Scientist: How does a small protein grip a surface where positively charged arginines crowd around a few nonpolar side chains? That is the problem this site on primosomal replication protein N poses.

The target is: MTTTASRGRSASPASGARRRPATTPDGAGVDGEAENRVRLTGVLVDPPMVRHSPAGVPIARCLLEHDSEQAEAGVPRAIRFRVGVRAAGEAAAGVLAELAAGSRIRVTGFLVRSRQRGVETDPIIISASRIERLEPESSRN

The starting minibinder is: QNFEEEPIDIYDLFWDYGEKLKDLSPEELLKLYEEMYEYGKKYAYDVSEELLEKYFGEQIEKVKEEIEKEKKQ

The two are predicted to dock like this:
């Protein structure tokens, strides 16, 4: 980004003396002070749905159920919720698309507002950079 | 301004149109791609105009070429 791109009407390129690395894989912002990173485990509620962009890039979506025990002000609390997950591209969407309902996963990514039909308020969802399948918790039986 | 002009993420735009793109004639497809492109220019908050042209420009040109080829036959 710091390399100046002319806006079709500029005769002079802006200085590109300050260069910044591309956004990190974990969704960190380019300015270094903006952070937006999530890592969450959960279980798929339903089979993931898949659609494709005009260029054929896969986009997968699913609903992830999280259940954990968290300390808040020193008091343990049961924390349970469902959150939407979206993945784009063969690496993340391809992994997600292969999973069935009940699969346990770890999602790494960032939060985005998602404009969805049929809801009164746009939900916050996770845009996944990485999806890892985990062993079921009951595998020790 | 009202809530109807709320910005959209480019992947939500792709998602919303994903089923509509199936089984269209080249002319219908061109119209829909141009609609998506114009909608993206106006409301997509997460992509530059250059990236938006990358997402749609090649696809639109391919469809225009297909339409012209069919007209010559």
């Amino acid at each position: 980004m710091t390399t100046t791109a002319s806006r079709g009407r500029s005769a002079s390129p802006a200085s590109g003396a300050r260069r910044r690395p591309a956004t990190t894989p974990d969704g960190a912002g380019v300015d270094g002070e903006a952070e937006n990173r999530v890592r969450l485990t959960g279980v798929l509620v339903d089979p993931p749905m898949v659609r494709h962009s005009p260029a054929g890039v896969p986009i997968a979506r699913c609903l992830l159920e999280h259940d954990s025990e968290q300390a808040e002000a020193g008091v343990p609390r049961a924390i349970r919720f469902r959150v939407g997950v979206r993945a784009a591209g063969e690496a993340a969407a391809g992994v997600l698309a292969e999973l069935a309902a009940g699969s346990r996963i770890r999602v790494t990514g960032f939060l985005v507002r998602s404009r969805q039909r049929g809801v009164e308020t746009d939900p916050i969802i996770i845009s996944a950079s990485r999806i890892e399948r985990l062993e079921p918790e009951s595998s020790r039986n | 301004q009202n809530f109807e002009e709320e910005p959209i993420d480019i992947y939500d735009l792709f998602w919303d149109y994903g089923e509509k793109l199936k089984d269209l004639s080249p002319e219908e497809l061109l119209k829909l791609y141009e609609e998506m492109y114009e909608y993206g220019k106006k409301y997509a908050y997460d992509v530059s105009e250059e990236l938006l042209e990358k997402y749609f420009g090649e696809q639109i040109e391919k469809v225009k070429e297909e339409i012209e080829k069919e007209k010559k036959q």

Colleague: Every structure and effect here comes from a prediction model, with no binding measurements behind it. Each binder mutant is compared with the parent, the best design so far.

Scientist: In which direction does phenylalanine 14 to tryptophan push binding?

Colleague: Downward, in the prediction. Phe14, on binder helix 2, rests against target Ser53, Pro54 and Ile59. The mutant cannot be placed reliably, perhaps because the larger ring doesn't fit.

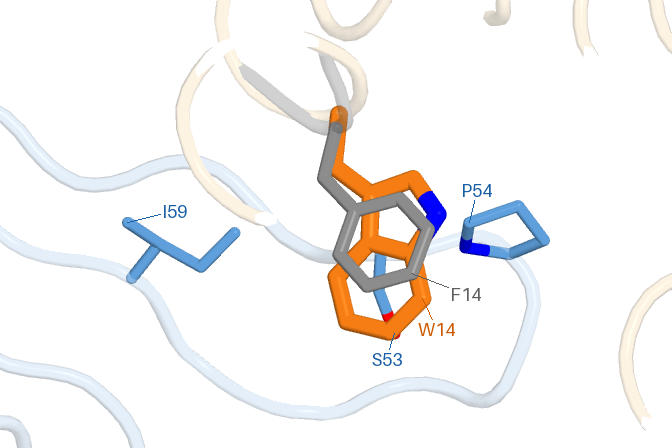
Phenylalanine 14 (gray, old) to tryptophan (orange, new), with target Ser53, Pro54 and Ile59 (blue). Each close-up shows one of several predicted models, with close polar atoms joined by dashes; the text counts only contacts that most of the models share.

Scientist: Does tyrosine 39 to methionine give better affinity than the parent has?

Colleague: No, about equal predicted affinity. Helix 3 loses a hydrogen bond to target Arg115, but the binder shifts and makes other contacts that may compensate.

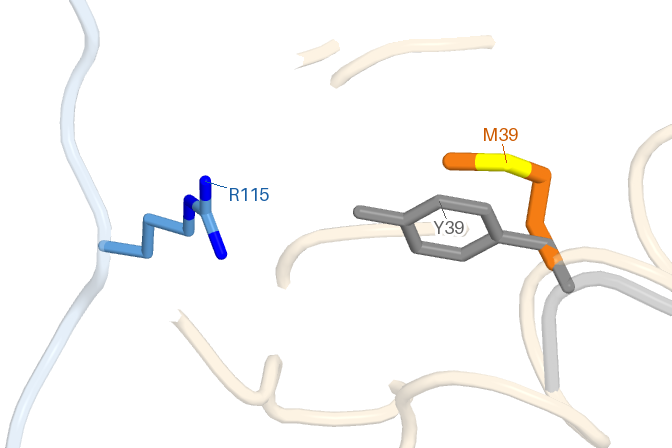
Tyrosine 39 to methionine, with target Arg115.

Scientist: Would the proline 7 to arginine mutant outcompete the parent?

Colleague: Plausibly not; they are modelled as evenly matched. This loop position loses its backbone hydrogen bond to target Arg113, possibly offset by a new salt bridge from binder Asp16 to target Arg117.

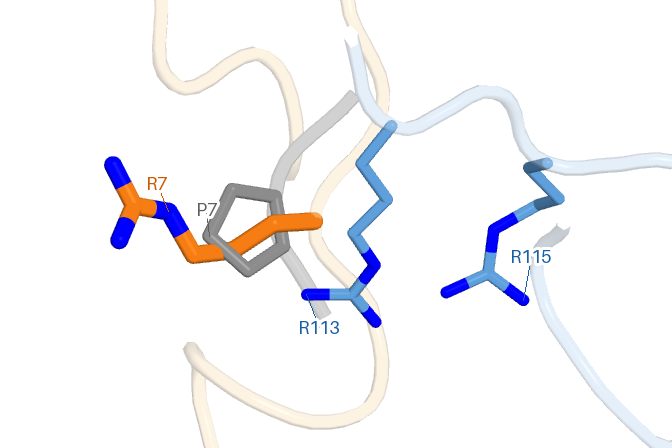
Proline 7 to arginine, with target Arg113 and Arg115.

Scientist: Does aspartate 9 to tyrosine with glutamine 59 to histidine improve binding, or is it a liability?

Colleague: It's a predicted liability. In the parent, loop residue Asp9 forms a salt bridge with target Arg86, and Gln59 on helix 4 touches target Pro54. The mutant's placement is uncertain, and either mutation could be responsible.

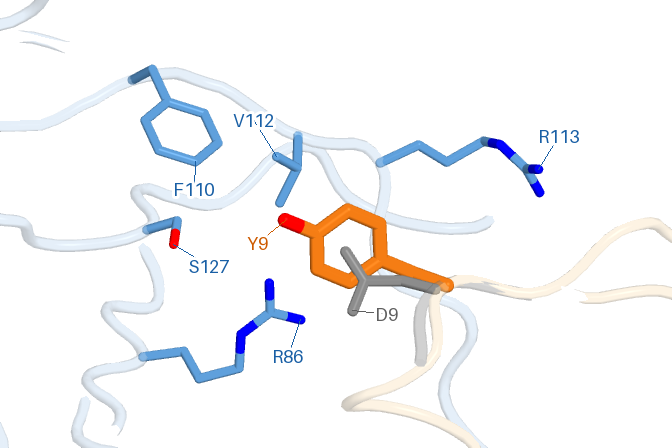
Aspartate 9 to tyrosine, overlaid on the parent's pose, with target Arg86, Phe110 and Arg113.

Scientist: For tyrosine 11 to isoleucine, which way does binding move, if at all?

Colleague: Upward: predicted binding improves, and this becomes the parent. On helix 2, isoleucine keeps contact with target Ile59 and Arg86 but gives up Ala88. The compact side chain may let the binder settle better: the pose shifts, and binder Gln59 reaches target Ala55.

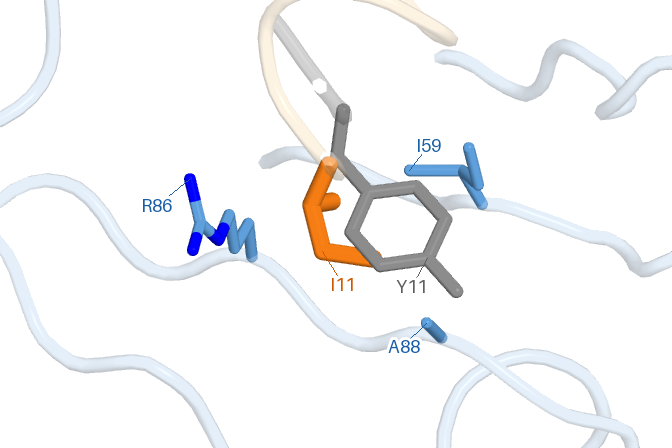
Tyrosine 11 to isoleucine, with target Ile59, Arg86 and Ala88.

Scientist: Where do proline 7 to lysine and leucine 21 to phenylalanine together push binding?

Colleague: Downward, by prediction. Both positions keep their target partners, Arg113 and Pro54 respectively, while binder Glu6 loses a backbone hydrogen bond to target Arg115. Either added positive charge or added bulk might be the cause.

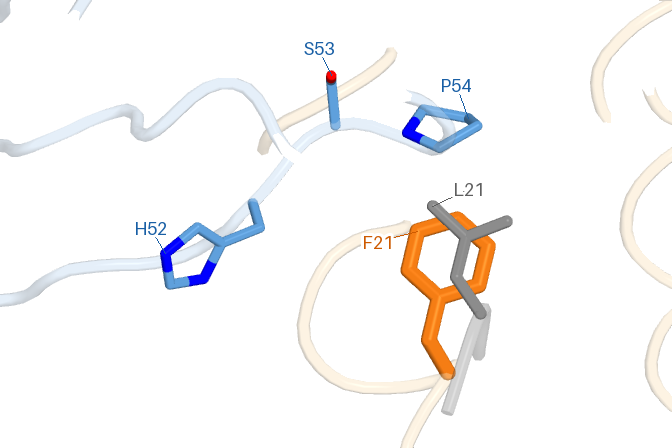
Leucine 21 to phenylalanine, with target His52, Ser53 and Pro54.

Scientist: Does phenylalanine 14 to aspartate with glutamate 19 to valine give better affinity?

Colleague: No, far poorer predicted affinity, with no dependable placement. Helix 2 gives up both the ring against target Pro54 and Ile59 and a salt bridge to target Arg51. Burying aspartate against nonpolar groups is probably costly, though the two effects aren't separated.

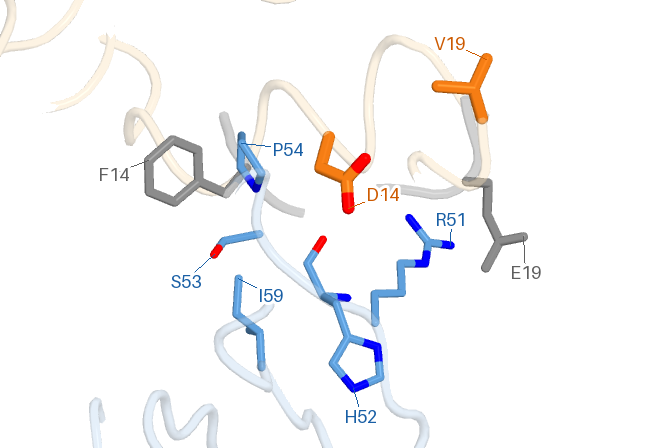
Phenylalanine 14 to aspartate and glutamate 19 to valine, overlaid on the parent's pose, with target Arg51, Pro54 and Ile59.

Scientist: Would glutamate 19 to lysine outcompete the parent?

Colleague: No, it is expected to lose. Lysine still lies against target Arg51, but the salt bridge is gone, and attraction presumably turns into repulsion.

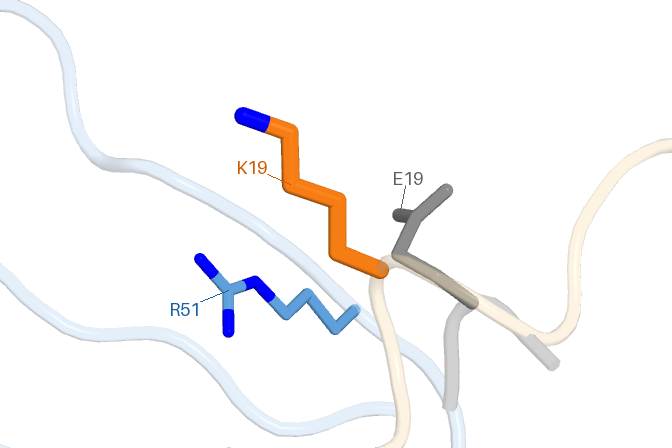
Glutamate 19 to lysine, with target Arg51.

Scientist: Is aspartate 16 to tryptophan an improvement or a liability?

Colleague: Neither; it's modelled as neutral. Asp16 on binder helix 2 only grazes the target, whereas tryptophan lies along target Arg115, Gln116 and Arg117 and hydrogen bonds to the Arg115 backbone. The extra contact brings no evident benefit.

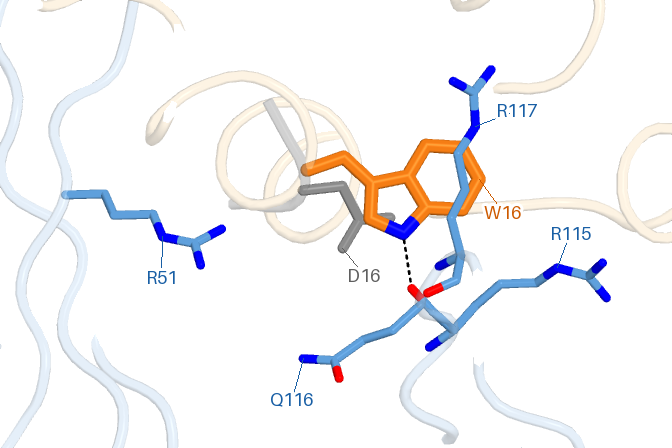
Aspartate 16 to tryptophan, parent overlaid on the new pose, with target Arg115, Gln116 and Arg117.

Scientist: For tyrosine 45 to glutamate with aspartate 46 to glutamine, what is the direction of any change?

Colleague: Downward: predicted binding deteriorates sharply, and the pose becomes uncertain. In this binder loop, Tyr45 only brushes target Arg113 and Asp46 has no lasting partner, so the contacts don't explain it.

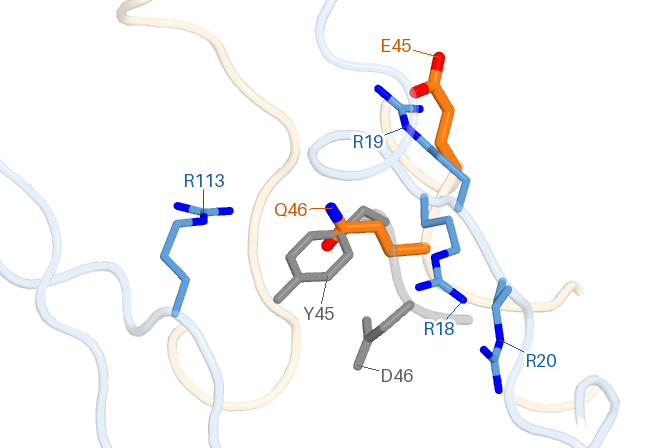
Tyrosine 45 to glutamate and aspartate 46 to glutamine, overlaid on the parent's pose, with target Arg18, Arg19, Arg20 and Arg113.

Scientist: In which direction do isoleucine 11 to phenylalanine and phenylalanine 14 to tryptophan push binding?

Colleague: Steeply downward in the model, with no trustworthy pose. Both parent residues touch target Ile59, so enlarging them may crowd that patch. Tryptophan at 14 is already unfavorable alone in the starting design.

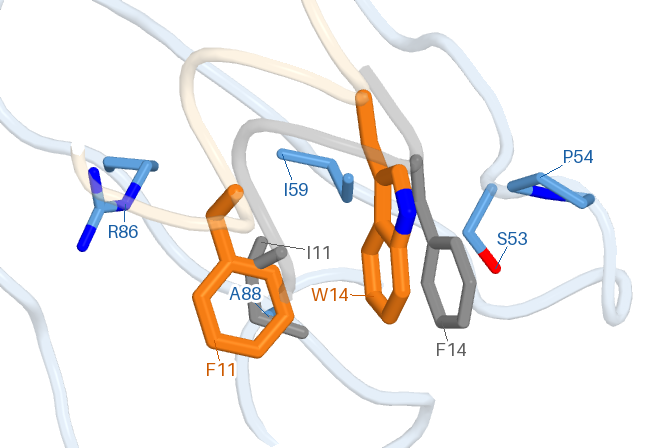
Isoleucine 11 to phenylalanine and phenylalanine 14 to tryptophan, with target Pro54, Ile59 and Arg86.

Scientist: Does leucine 21 to proline with aspartate 46 to asparagine give better affinity?

Colleague: No, much poorer computed affinity. Binder position 21 loses target Pro54, and binder Pro7 and Ile8 lose contacts too. Proline may disrupt helix 2, though position 46, still without a steady partner, could contribute.

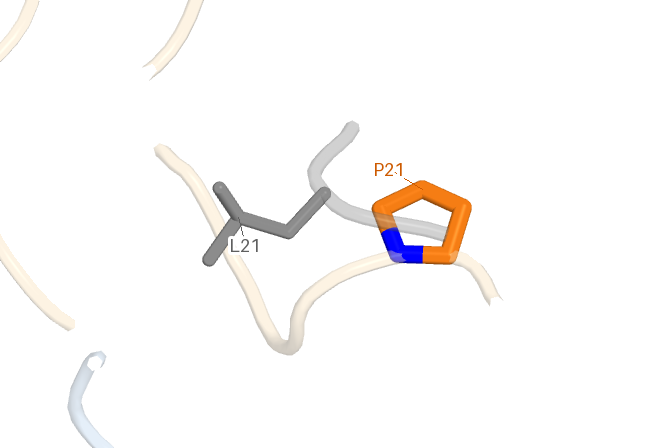
Leucine 21 to proline, parent overlaid on the new pose, with no target residue near enough to draw.

Scientist: Would proline 7 to glutamate outcompete the parent?

Colleague: Yes, the prediction is that it would, and it becomes the parent. The backbone hydrogen bond to target Arg113 stays, and no new salt bridge appears. Negative charge may suit the arginine-rich surroundings, consistent with no gain from arginine here or from the lysine double mutant.

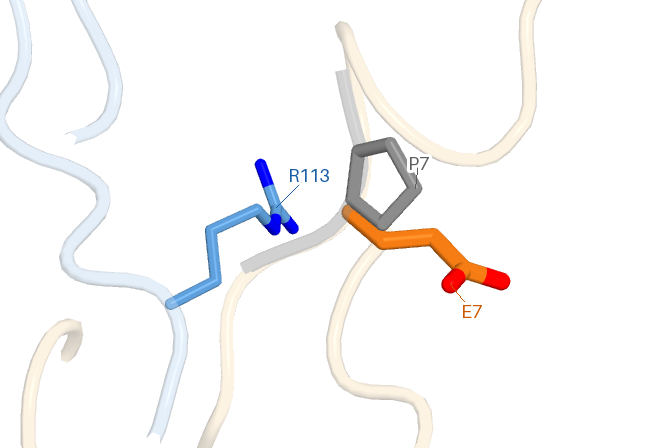
Proline 7 to glutamate, with target Arg113.

Scientist: On this parent, does aspartate 16 to tryptophan help or hurt?

Colleague: Neither; it's again predicted to be neutral. Aspartate now touches target Arg117. Tryptophan keeps that contact and adds packing and a hydrogen bond with target Arg115, perhaps only repaying the lost negative charge.

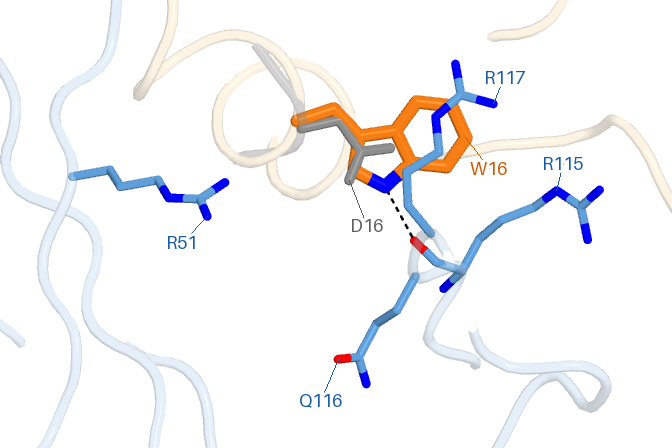
Aspartate 16 to tryptophan, with target Arg51, Arg115, Gln116 and Arg117.

Scientist: For phenylalanine 3 to leucine with leucine 51 to aspartate, which way does binding move, if at all?

Colleague: Upward: modelled binding improves, and both mutations join the parent. Neither position, on helices 1 and 4 respectively, holds a target contact before or after, so the gain is unexplained and belongs to the pair.

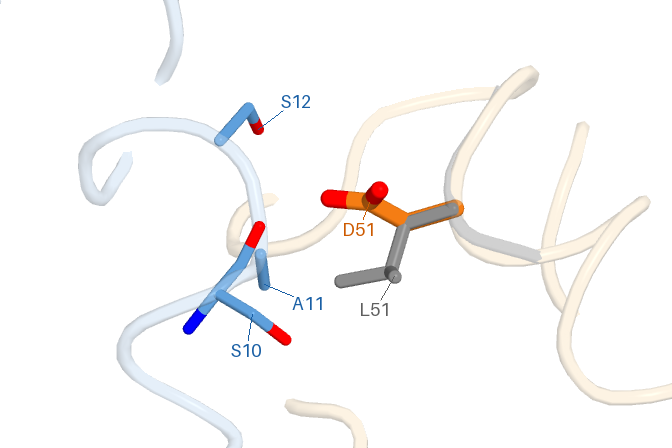
Leucine 51 to aspartate, parent overlaid on the new pose, with target Ser10, Ala11 and Ser12.

Scientist: Where does aspartate 51 to tyrosine push binding?

Colleague: Nowhere; predicted binding stays put. Neither side chain engages the target, although the pose shifts and helix 2 sheds some contacts. Aspartate itself seems dispensable here.

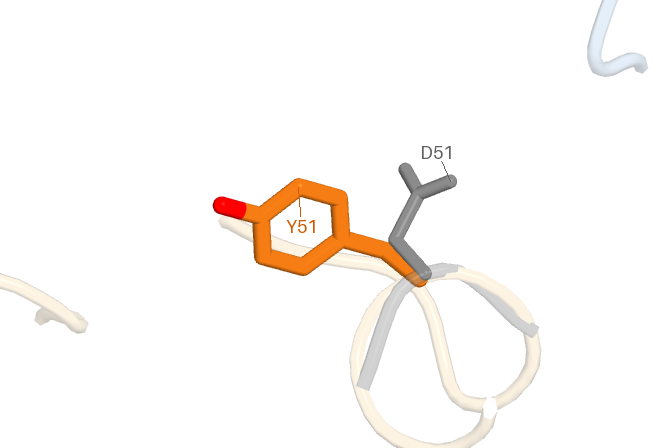
Aspartate 51 to tyrosine, parent overlaid on the new pose, with no target residue near enough to draw.

Scientist: Does glutamate 4 to alanine give better affinity?

Colleague: No, about equal computed affinity. This helix 1 position goes from skimming target Arg113 to bonding with it through the backbone, which needs no particular side chain.

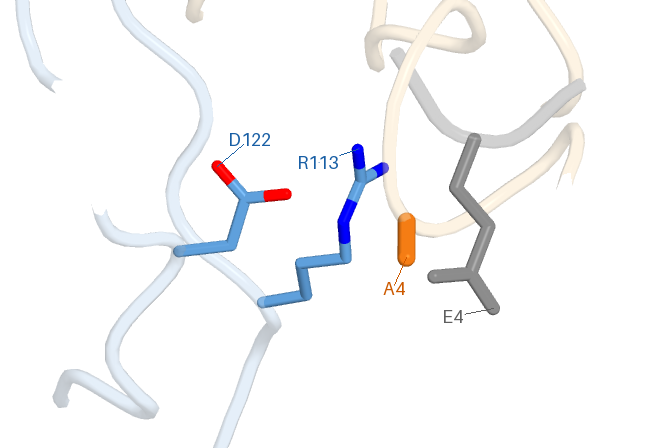
Glutamate 4 to alanine, with target Arg113 and Asp122.

Scientist: Would aspartate 9 to asparagine outcompete the parent?

Colleague: No, it is predicted to lose heavily. The salt bridge to target Arg86 becomes a hydrogen bond, and binder Glu7, Asp12 and Trp15 lose contacts. Asparagine is nearly the same shape, so charge is probably what matters.

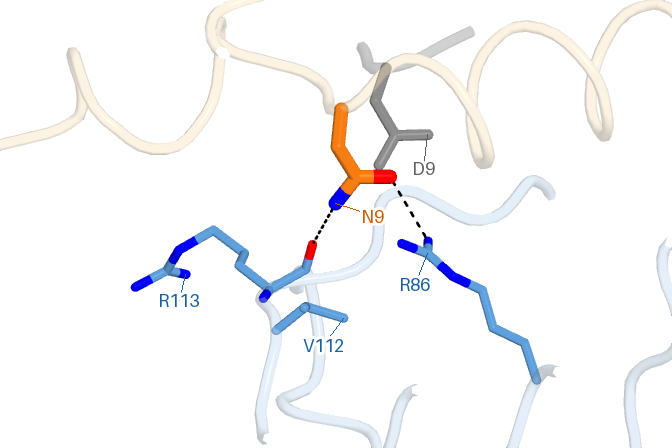
Aspartate 9 to asparagine, with target Arg86, Val112 and Arg113.

Scientist: Does aspartate 9 to tyrosine alone improve binding, or is it a liability?

Colleague: It's a large predicted liability, leaving no reliable pose. Tyrosine cannot supply the salt bridge to target Arg86 either, and its bulk may add to the cost.

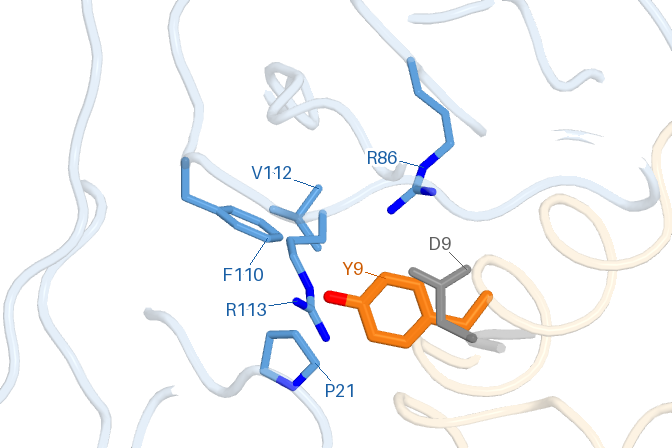
Aspartate 9 to tyrosine, overlaid on the parent's pose, with target Arg86, Phe110 and Val112.

Scientist: Which design is best overall?

Colleague: The one combining tyrosine 11 to isoleucine, proline 7 to glutamate, phenylalanine 3 to leucine and leucine 51 to aspartate. It is predicted to bind far better than the start, with a confidently modelled interface.

Its sequence is: QNLEEEEIDIIDLFWDYGEKLKDLSPEELLKLYEEMYEYGKKYAYDVSEEDLEKYFGEQIEKVKEEIEKEKKQ

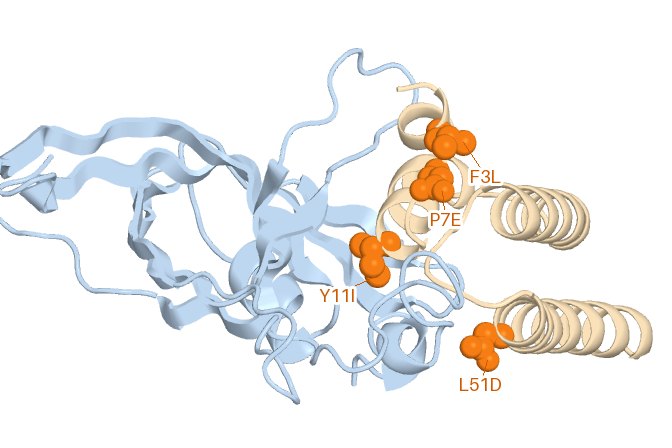
The final complex, with the target pale blue, the binder pale orange and the mutated side chains as orange spheres.

Scientist: What does this target want from a binder?

Colleague: The predictions favor acidic side chains around a closely fitted nonpolar core. Binder Asp9 pairs with target Arg86, binder Asp12 with target Arg61 and Arg86, and binder Glu19 with target Arg51. Glutamate also suits position 7, beside target Arg113.

In the core, they favor the binder's compact Ile11 and aromatic Phe14 against target Ile59. Binder Trp15 spans the target strands bearing Arg51 and Arg61, while binder Leu21, Tyr33, Met36, Tyr55 and Gln59 surround target Pro54, though none of these is mutated alone.

They argue against neutralizing binder Asp9, reversing the charge at 19 or enlarging the ring at 14. With less certainty, since the mutations come in pairs, they also disfavor aspartate at 14, proline at 21 and changes to the loop at 45 and 46.